# Fitting a minibinder to an Aha1-like domain

An interface that mixes aromatic rings with charged loops poses a chemical problem: a binder must cover the nonpolar surfaces without stranding the polar groups beside them. A 76-residue minibinder faced such a site on the Activator of Hsp90 ATPase homologue 1/2-like C-terminal domain-containing protein from Bacteroidota.

Target sequence: MATNISKITINATVQKVWDVLTKPEFVKLWQFGSELQTTWKVNSDIKFITEWEGQTFKQWGKVLEMRQNELIKYSLFAPRPDLEDKPENYFVMNYVLTNNNGKTKLEIIQEDNRPNAIQEEEQGEENPILKSLKEIAETN

Starting binder: QLKDTKKYVTLLGFLYEPDGGSPTKVLIDIPKSDPKFEEKLEIAREILREAREGMSREELVEKAKKHGLKYYFWFN

This is the structural model for those sequences.
């Protein structure tokens, strides 16, 4: 079991950051091509579809909790031949937004319950995906 | 192959774990100010090619560290 945390401060409002996190057109930009499919209703499906070098990769789960401008929580299964599609083999994504004097503190928390989960060190905007998320939120 | 700015190049690849799981996004970030920029760019391309062919996560990390490359993994 691992809890992998990323933290960034974004010079944009929580509403702007929320839009960047939830709208598929933005997600495709900061996730370098992932297609998000969801209604964001609690208990509805969420899917990420990535096409790369002629191959298609899909991950899927359920929307667990939504609190406008504060929290996005969903489960996600990344298929593996040795893992059954069962709840204990899903990881849980948490996007936590906090207003900090008109800027947004964003925490991204992955709860990885899968066998042999790898604990990573905390990341920030040095990660190019998070740098892209920050840039998009600050310029749109 | 992915993002080329005035200050850095970011390359995107996918790590195909030997157990056949869903691939993980791998990003390698190389500052253009690095005195070994061209050498590191070529090594980064090689690492990402090997990652697509089934290099283990541990092997990728070891090779990246040996060559002073900044690497990142991403999950959706």
């Amino acid at each position: 079991m691992a809890t992998n945390i990323s933290k960034i401060t974004i010079n944009a409002t929580v509403q702007k950051v929320w839009d960047v996190l939830t709208k598929p057109e933005f997600v495709k930009l900061w996730q370098f091509g992932s297609e998000l499919q969801t209604t964001w209703k609690v208990n509805s499906d969420i899917k990420f579809i990535t096409e790369w070098e002629g191959q298609t990769f899909k991950q899927w789960g359920k929307v667990l909790e939504m609190r406008q401008n504060e929290l996005i929580k969903y489960s996600l299964f990344a298929p593996r031949p040795d893992l059954e599609d069962k709840p204990e083999n899903y990881f849980v994504m948490n996007y936590v937004l906090t207003n900090n004097n008109g800027k947004t503190k964003l925490e991204i928390i992955q709860e990885d319950n899968r066998p042999n989960a790898i604990q990573e060190e905390e990341q920030g905007e040095e990660n190019p995906i998070l740098k892209s998320l920050k840039e998009i939120a600050e310029t749109n | 192959q992915l993002k080329d700015t005035k200050k850095y190049v970011t390359l995107l690849g996918f790590l195909y774990e030997p157990d056949g799981g869903s691939p993980t996004k791998v990003l390698i970030d190389i500052p253009k100010s690095d005195p070994k920029f061209e050498e590191k760019l070529e090594i980064a391309r090689e690492i990402l090619r090997e990652a697509r062919e089934g290099m283990s996560r541990e092997e990728l990390v070891e090779k990246a560290k040996k060559h002073g490359l900044k690497y990142y993994f991403w999950f959706n």

All structures and binding outcomes were computed, with no experiment behind them. Each variant was built on the best design so far, the incumbent, and compared with it.

## p.Tyr16Lys and p.Trp74Phe

In the predictions, p.Tyr16Lys with p.Trp74Phe appeared to compromise binding, and neither was kept. Binder Tyr16 had hydrogen-bonded to target Gln55 and rested against Phe57, whereas lysine found no steady partner. The smaller ring at binder position 74 kept target Trp30 and Ile129 and met Gln31, but lost Ile108 and Leu130. Either change could have been responsible.

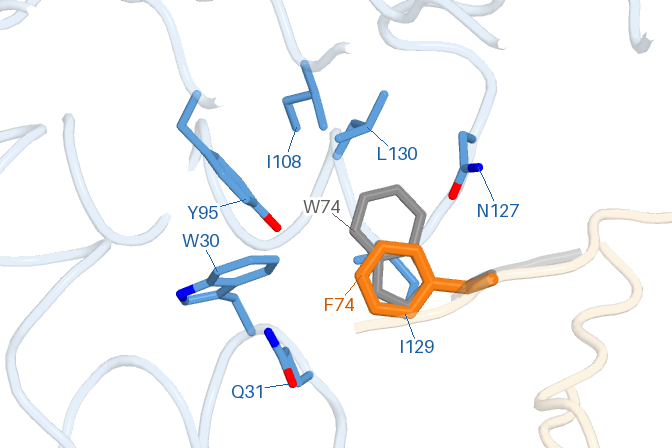
The p.Trp74Phe change, with the old side chain gray, the new one orange, and target residues including Trp30, Ile108 and Ile129 blue. Here and below, any dashes link polar atoms that lie close in one sampled model; only those that persist from model to model count as bonds in the text.

## p.Asn76Ser

Bearing p.Asn76Ser, the binder was predicted to bind with about unchanged strength, so asparagine stayed. Serine preserved the contacts with target Phe48, Gln59 and Tyr74 and added a hydrogen bond to Gln31. Either small polar residue seemed to suit this terminus.

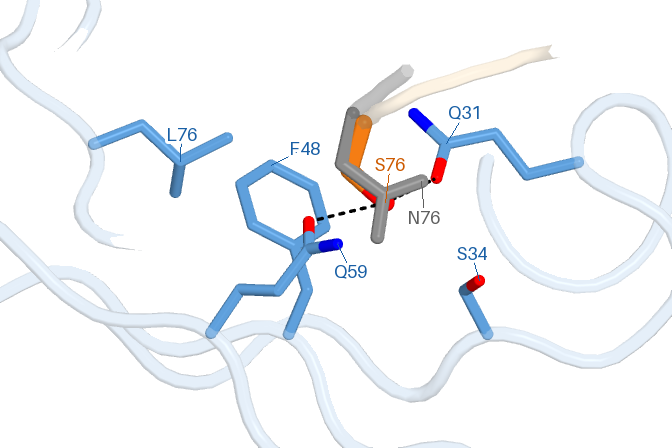
The p.Asn76Ser change beside target Gln31, Phe48 and Gln59.

## p.Phe14Ser and p.Tyr72Val

With p.Phe14Ser and p.Tyr72Val, the binder was expected to bind less tightly, and the incumbent stood. Binder Ser14 still touched target Trp52 but no longer Thr50. Binder Val72 retained target Asn127 and Pro128 but lost both packing and hydrogen bonding with Glu126. The shorter side chains probably covered too little surface.

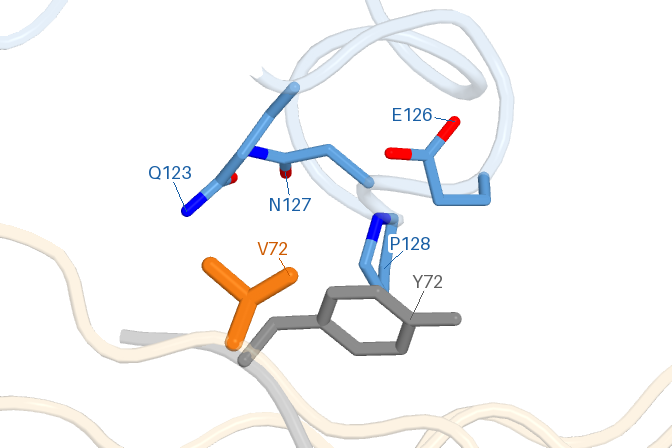
The p.Tyr72Val change beside target Glu126, Asn127 and Pro128.

## p.Gly21Pro and p.Tyr72Phe

Evaluated together, p.Gly21Pro and p.Tyr72Phe gave stronger predicted binding, and this variant became the incumbent. Binder Gly21 had only grazed target Arg80 and Pro81. Proline settled against target Arg114 and Asn116, while binder Glu17 and Pro18 gained backbone hydrogen bonds to target Arg80. Proline restricts the backbone and may have shaped the loop to fit. Binder Phe72 kept tyrosine's packing without its hydrogen bond to the target Glu126 backbone. Neither change was tried alone.

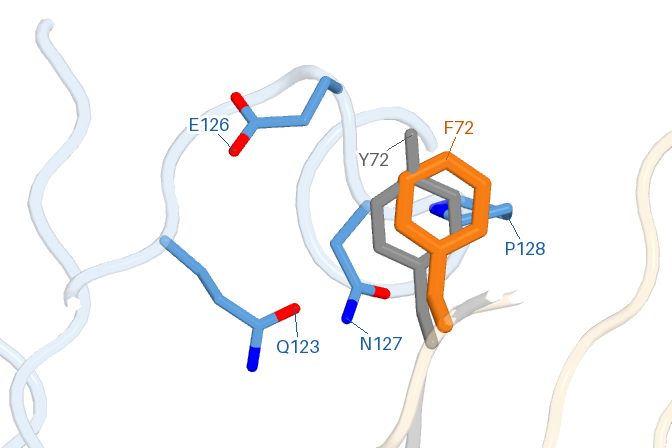
The p.Tyr72Phe change against target Glu126, Asn127 and Pro128.

## p.Tyr16Phe

The p.Tyr16Phe variant's predicted affinity was roughly maintained, and tyrosine stayed. The ring remained on target Phe57 but lost contact with Arg80, suggesting that the hydroxyl contributed little in this pose.

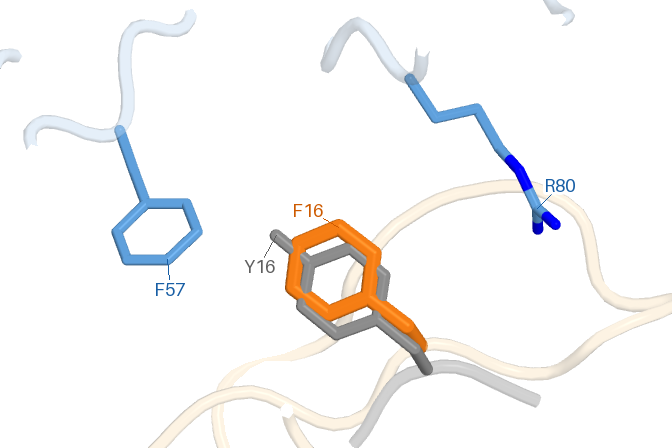
The p.Tyr16Phe change near target Phe57 and Arg80.

## p.Gln1Asp and p.Ser22Gln

As modelled, p.Gln1Asp with p.Ser22Gln appeared to weaken binding, and both were dropped. Binder Gln1 had hydrogen-bonded to the target Glu51 backbone and touched Trp52. Binder Ser22 had fitted against target Ala78 and hydrogen-bonded to Arg114. Both replacements made only glancing contact, so polarity alone was apparently insufficient.

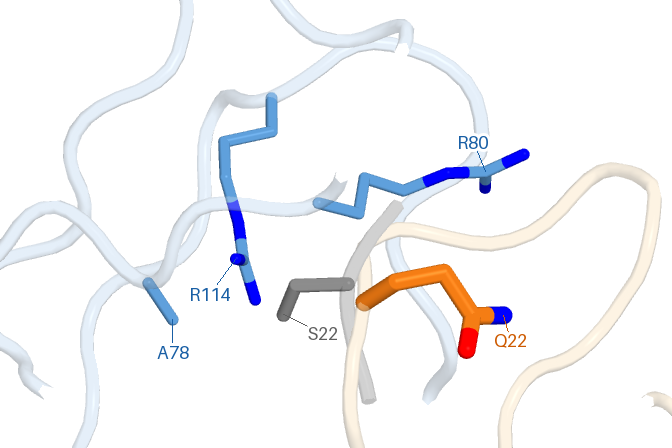
The p.Ser22Gln change near target Ala78, Arg80 and Arg114.

## p.Pro21Ile

Bearing p.Pro21Ile, the binder was predicted to bind less strongly, so proline remained. Isoleucine lost target Arg114 and Asn116 and found no lasting substitute. The binder loop also lost its backbone hydrogen bonds to target Arg80 and Asn116. This isolated change suggested that proline's geometry mattered more than its hydrophobicity.

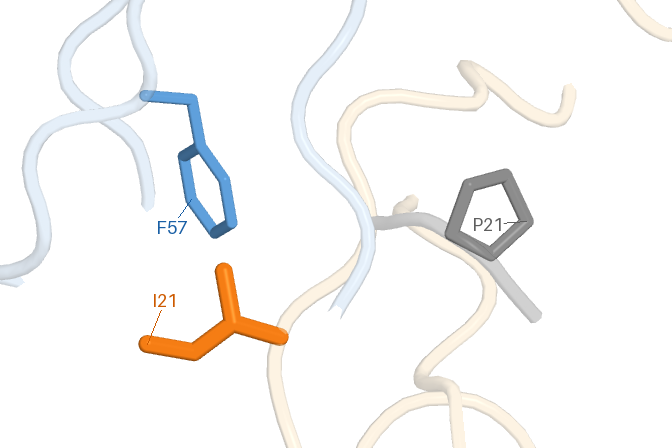
The p.Pro21Ile change with target Phe57, the old binder laid onto the new pose.

## p.Pro21Gly and p.Arg52Phe

With p.Pro21Gly and p.Arg52Phe, binding was expected to be looser, and the incumbent held. Restoring flexible glycine again came with loss of the loop's bonds to target Arg80 and Asn116, the likelier cause. In the binder's first helix, Phe52 lay against target Trp52, Gln55 and Phe57 but gave up arginine's hydrogen bond to Gln55.

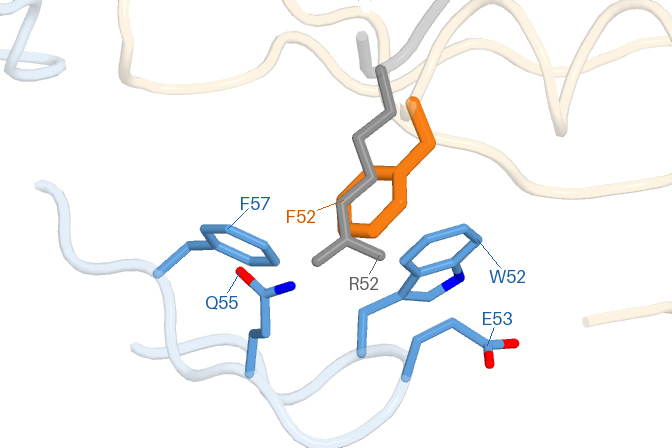
The p.Arg52Phe change beside target Trp52, Gln55 and Phe57.

## p.Pro21Leu and p.Ser22Tyr

Evaluated as a pair, p.Pro21Leu and p.Ser22Tyr gave far weaker predicted binding and were discarded. Binder Leu21 merely brushed target Phe57. Binder Tyr22 lay on target Pro79 and Arg80, without serine's hydrogen bond to Arg114. Backbone bonds to target Arg80 also disappeared, as though the bulkier loop could no longer seat itself.

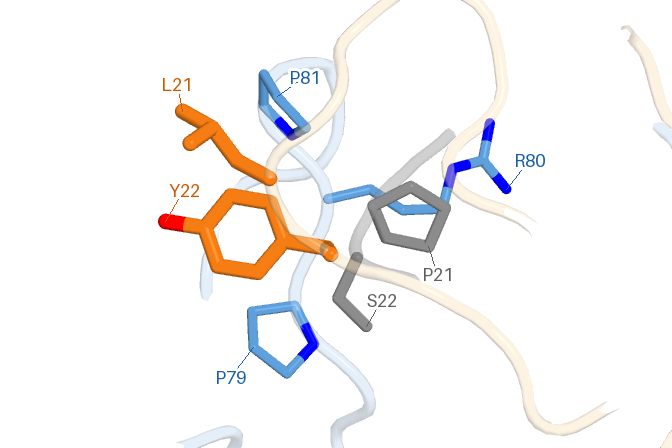
The p.Ser22Tyr and p.Pro21Leu changes near target Pro79, Arg80 and Pro81, the old binder laid onto the new pose.

## p.Phe14Tyr and p.Leu27Lys

With p.Phe14Tyr and p.Leu27Lys, predicted affinity decreased sharply, and neither was kept. No reliable pose emerged, so new contacts could not explain the result. Binder Leu27 had nestled among target Phe32, Pro128 and Ile129, where burying a charge would plausibly be costly, though the added hydroxyl at position 14 could also have contributed.

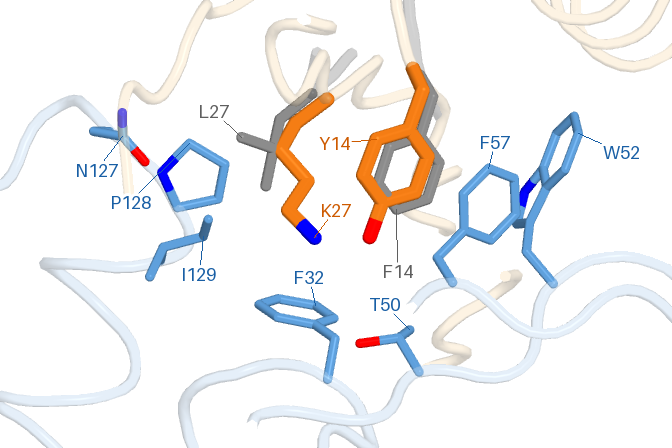
The p.Leu27Lys and p.Phe14Tyr changes with target Phe32, Trp52, Phe57 and Ile129.

## p.Phe75Tyr

In the predictions, p.Phe75Tyr appeared to boost binding, and it joined the incumbent. Near the binder's C-terminus, the ring kept its place against target Asn4, Met93 and Gln110. Its new hydroxyl hydrogen-bonded to the backbone of target Asn4 and Ser6 and to the Ser6 side chain, while binder Asn76 gained bonds to target Tyr74 and Tyr95. Tyrosine probably helped by satisfying polar groups without sacrificing packing.

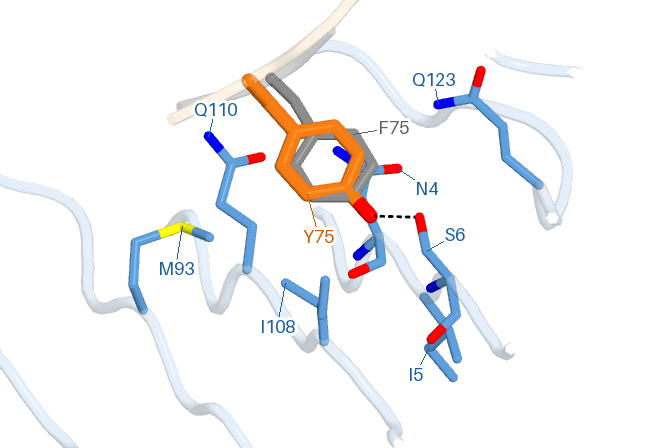
The p.Phe75Tyr change among target Asn4, Ser6, Met93 and Gln110.

## p.Arg52Tyr and p.Phe72Tyr

Bearing p.Arg52Tyr and p.Phe72Tyr, the binder was predicted to bind about as strongly, leaving the incumbent in place. Binder Tyr52 touched target Trp52 and Gln55 without arginine's hydrogen bond. Binder Tyr72 regained its bond to the target Glu126 backbone, but bonds to target Ser6 and Tyr95 vanished elsewhere, perhaps cancelling any benefit.

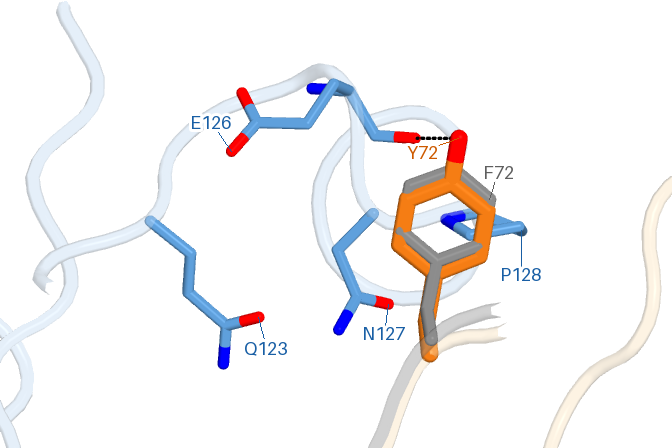
The p.Phe72Tyr change beside target Glu126, Asn127 and Pro128.

## p.Pro21Val and p.Arg57Val

With p.Pro21Val and p.Arg57Val, the binder was expected to bind far less tightly, and both were rejected. Binder Val21 left target Arg114, Asn116 and Ile118 and scarcely reached Pro81. In the binder's second helix, Val57 lost arginine's contact with target Ile118 and its salt bridge to Glu120. Both changes thus withdrew from the same target loop.

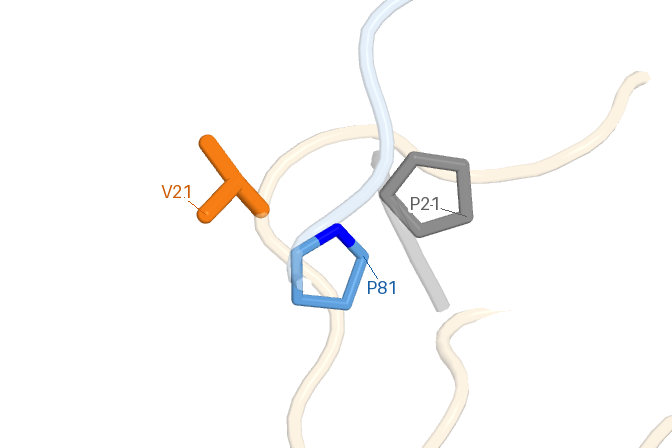
The p.Pro21Val change near target Pro81, the old binder laid onto the new pose.

## p.Arg52Gln and p.Tyr75Ile

Evaluated together, p.Arg52Gln and p.Tyr75Ile gave much weaker predicted binding than the incumbent, which stayed. Binder Gln52 traded target Trp52 and Gln55 for a hydrogen bond to Glu53. Binder Ile75 touched target Phe91 but lost all of tyrosine's contacts, probably the greater cost given the other replacements tolerated at position 52.

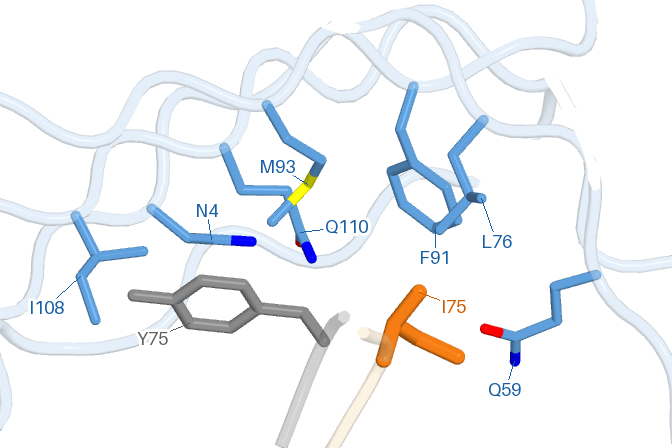
The p.Tyr75Ile change among target Asn4, Phe91, Met93 and Gln110.

## p.Phe72Arg

The p.Phe72Arg variant's predicted affinity fell steeply, so phenylalanine remained. Arginine kept target Asn127 and Pro128 but lost Glu126, forming no salt bridge with it, and binder Asn76 lost its bond to target Tyr95. An aromatic ring seemed to suit this strand position, although these modest shifts hardly explained so large a drop.

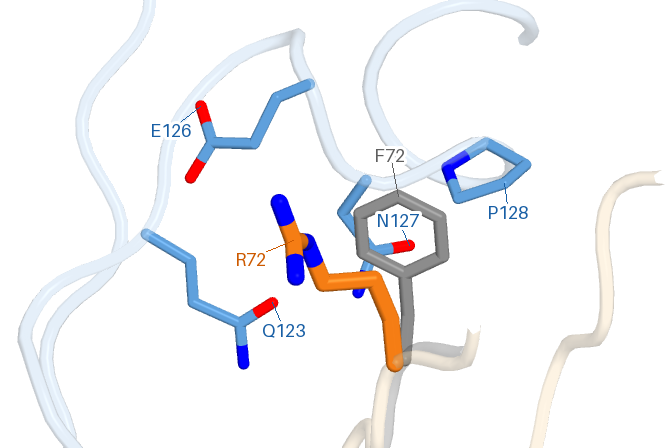
The p.Phe72Arg change near target Glu126, Asn127 and Pro128.

## p.Gln1Val and p.Pro21Glu

As modelled, p.Gln1Val with p.Pro21Glu appeared to compromise binding severely, and neither advanced. Binder Val1 lost glutamine's hold on target Glu51 and Trp52. Binder Glu21 shifted to target Pro81, and binder Glu17 again lost its backbone bond to target Arg80, echoing the other proline replacements.

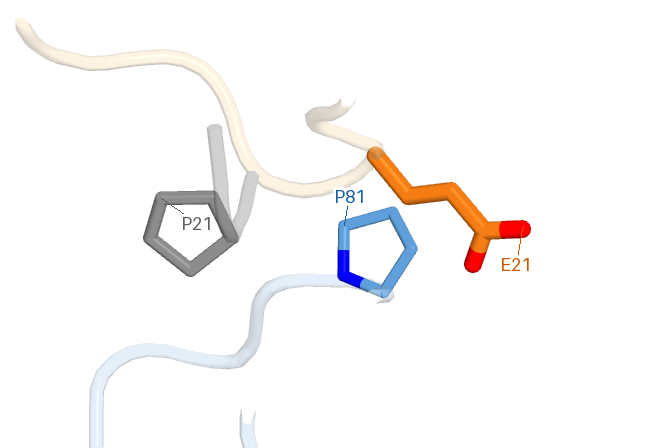
The p.Pro21Glu change beside target Pro81, the old binder laid onto the new pose.

## p.Phe14Trp and p.Arg52Val

Bearing p.Phe14Trp and p.Arg52Val, the binder had essentially unchanged predicted strength, and the incumbent stood. Binder Trp14 covered target Thr50, Trp52 and Phe57, as phenylalanine had. Binder Val52 kept target Trp52 and exchanged the Gln55 hydrogen bond for nonpolar contact with Phe57, possibly an even trade.

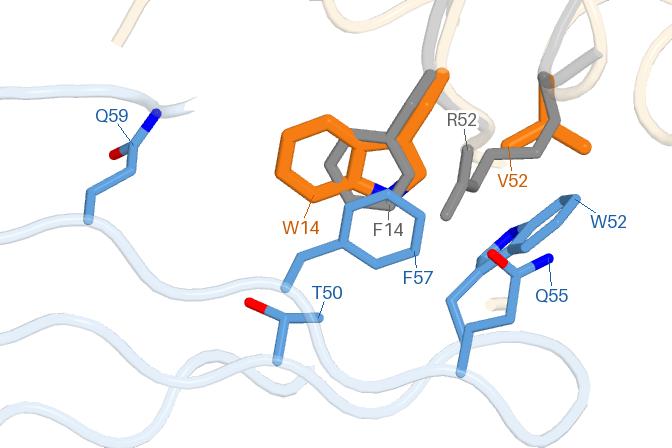
The p.Phe14Trp and p.Arg52Val changes against target Thr50, Trp52 and Phe57.

## p.Asp29Glu and p.Arg52Val

With p.Asp29Glu and p.Arg52Val, the binder was expected to bind more tightly, and both were adopted. On the binder's third strand, Glu29 kept target Pro128 and formed a salt bridge to Lys131, which aspartate had made in the starting design but not in the incumbent. Binder Val52 again met target Trp52 and Phe57. Glutamate's longer reach may have helped, but neither change was isolated.

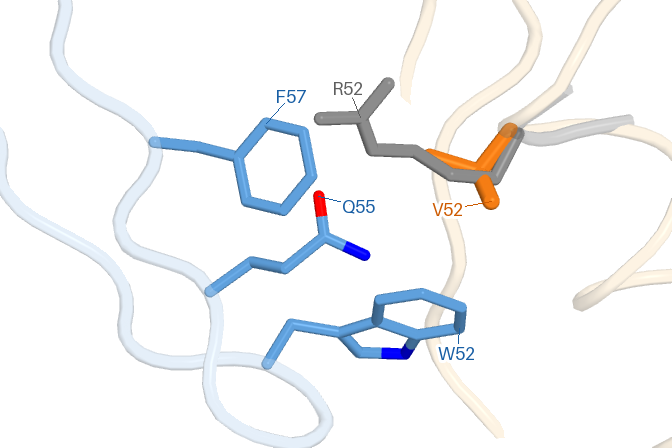
The p.Arg52Val change beside target Trp52, Gln55 and Phe57.

## What this target wants from a binder

The best design carried p.Gly21Pro, p.Asp29Glu, p.Arg52Val, p.Tyr72Phe and p.Phe75Tyr. It was predicted to bind far better than the starting binder, with a confidently modelled interface.

Final binder: QLKDTKKYVTLLGFLYEPDGPSPTKVLIEIPKSDPKFEEKLEIAREILREAVEGMSREELVEKAKKHGLKYFFWYN

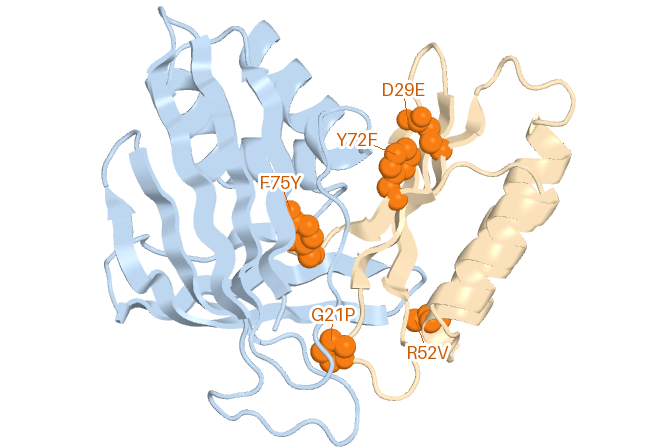
The final complex, with the target pale blue, the binder pale orange and side chains that differ from the start as orange spheres.

The predictions most clearly favored proline at binder position 21, against target Arg114 and Asn116, and tyrosine at 75, reaching target Asn4 and Ser6. They also favored an aromatic ring at 72 and tolerated aromatic exchanges at 14 and 16.

Paired changes gave less certain support for binder Gln1, Ser22, Leu27, Arg57 and Trp74, and for Glu29 combined with Val52. Binder position 52 accepted varied side chains that touched target Trp52, and position 76 accepted either small polar residue tried.

The predictions disfavored every variant that replaced binder Pro21, and every one that exchanged an interface aromatic for a nonaromatic residue. Lysine at 27 and extra bulk at 22 were also suspect. Overall, they favored a constrained loop, well-covered nonpolar patches, and polar groups within reach of a partner.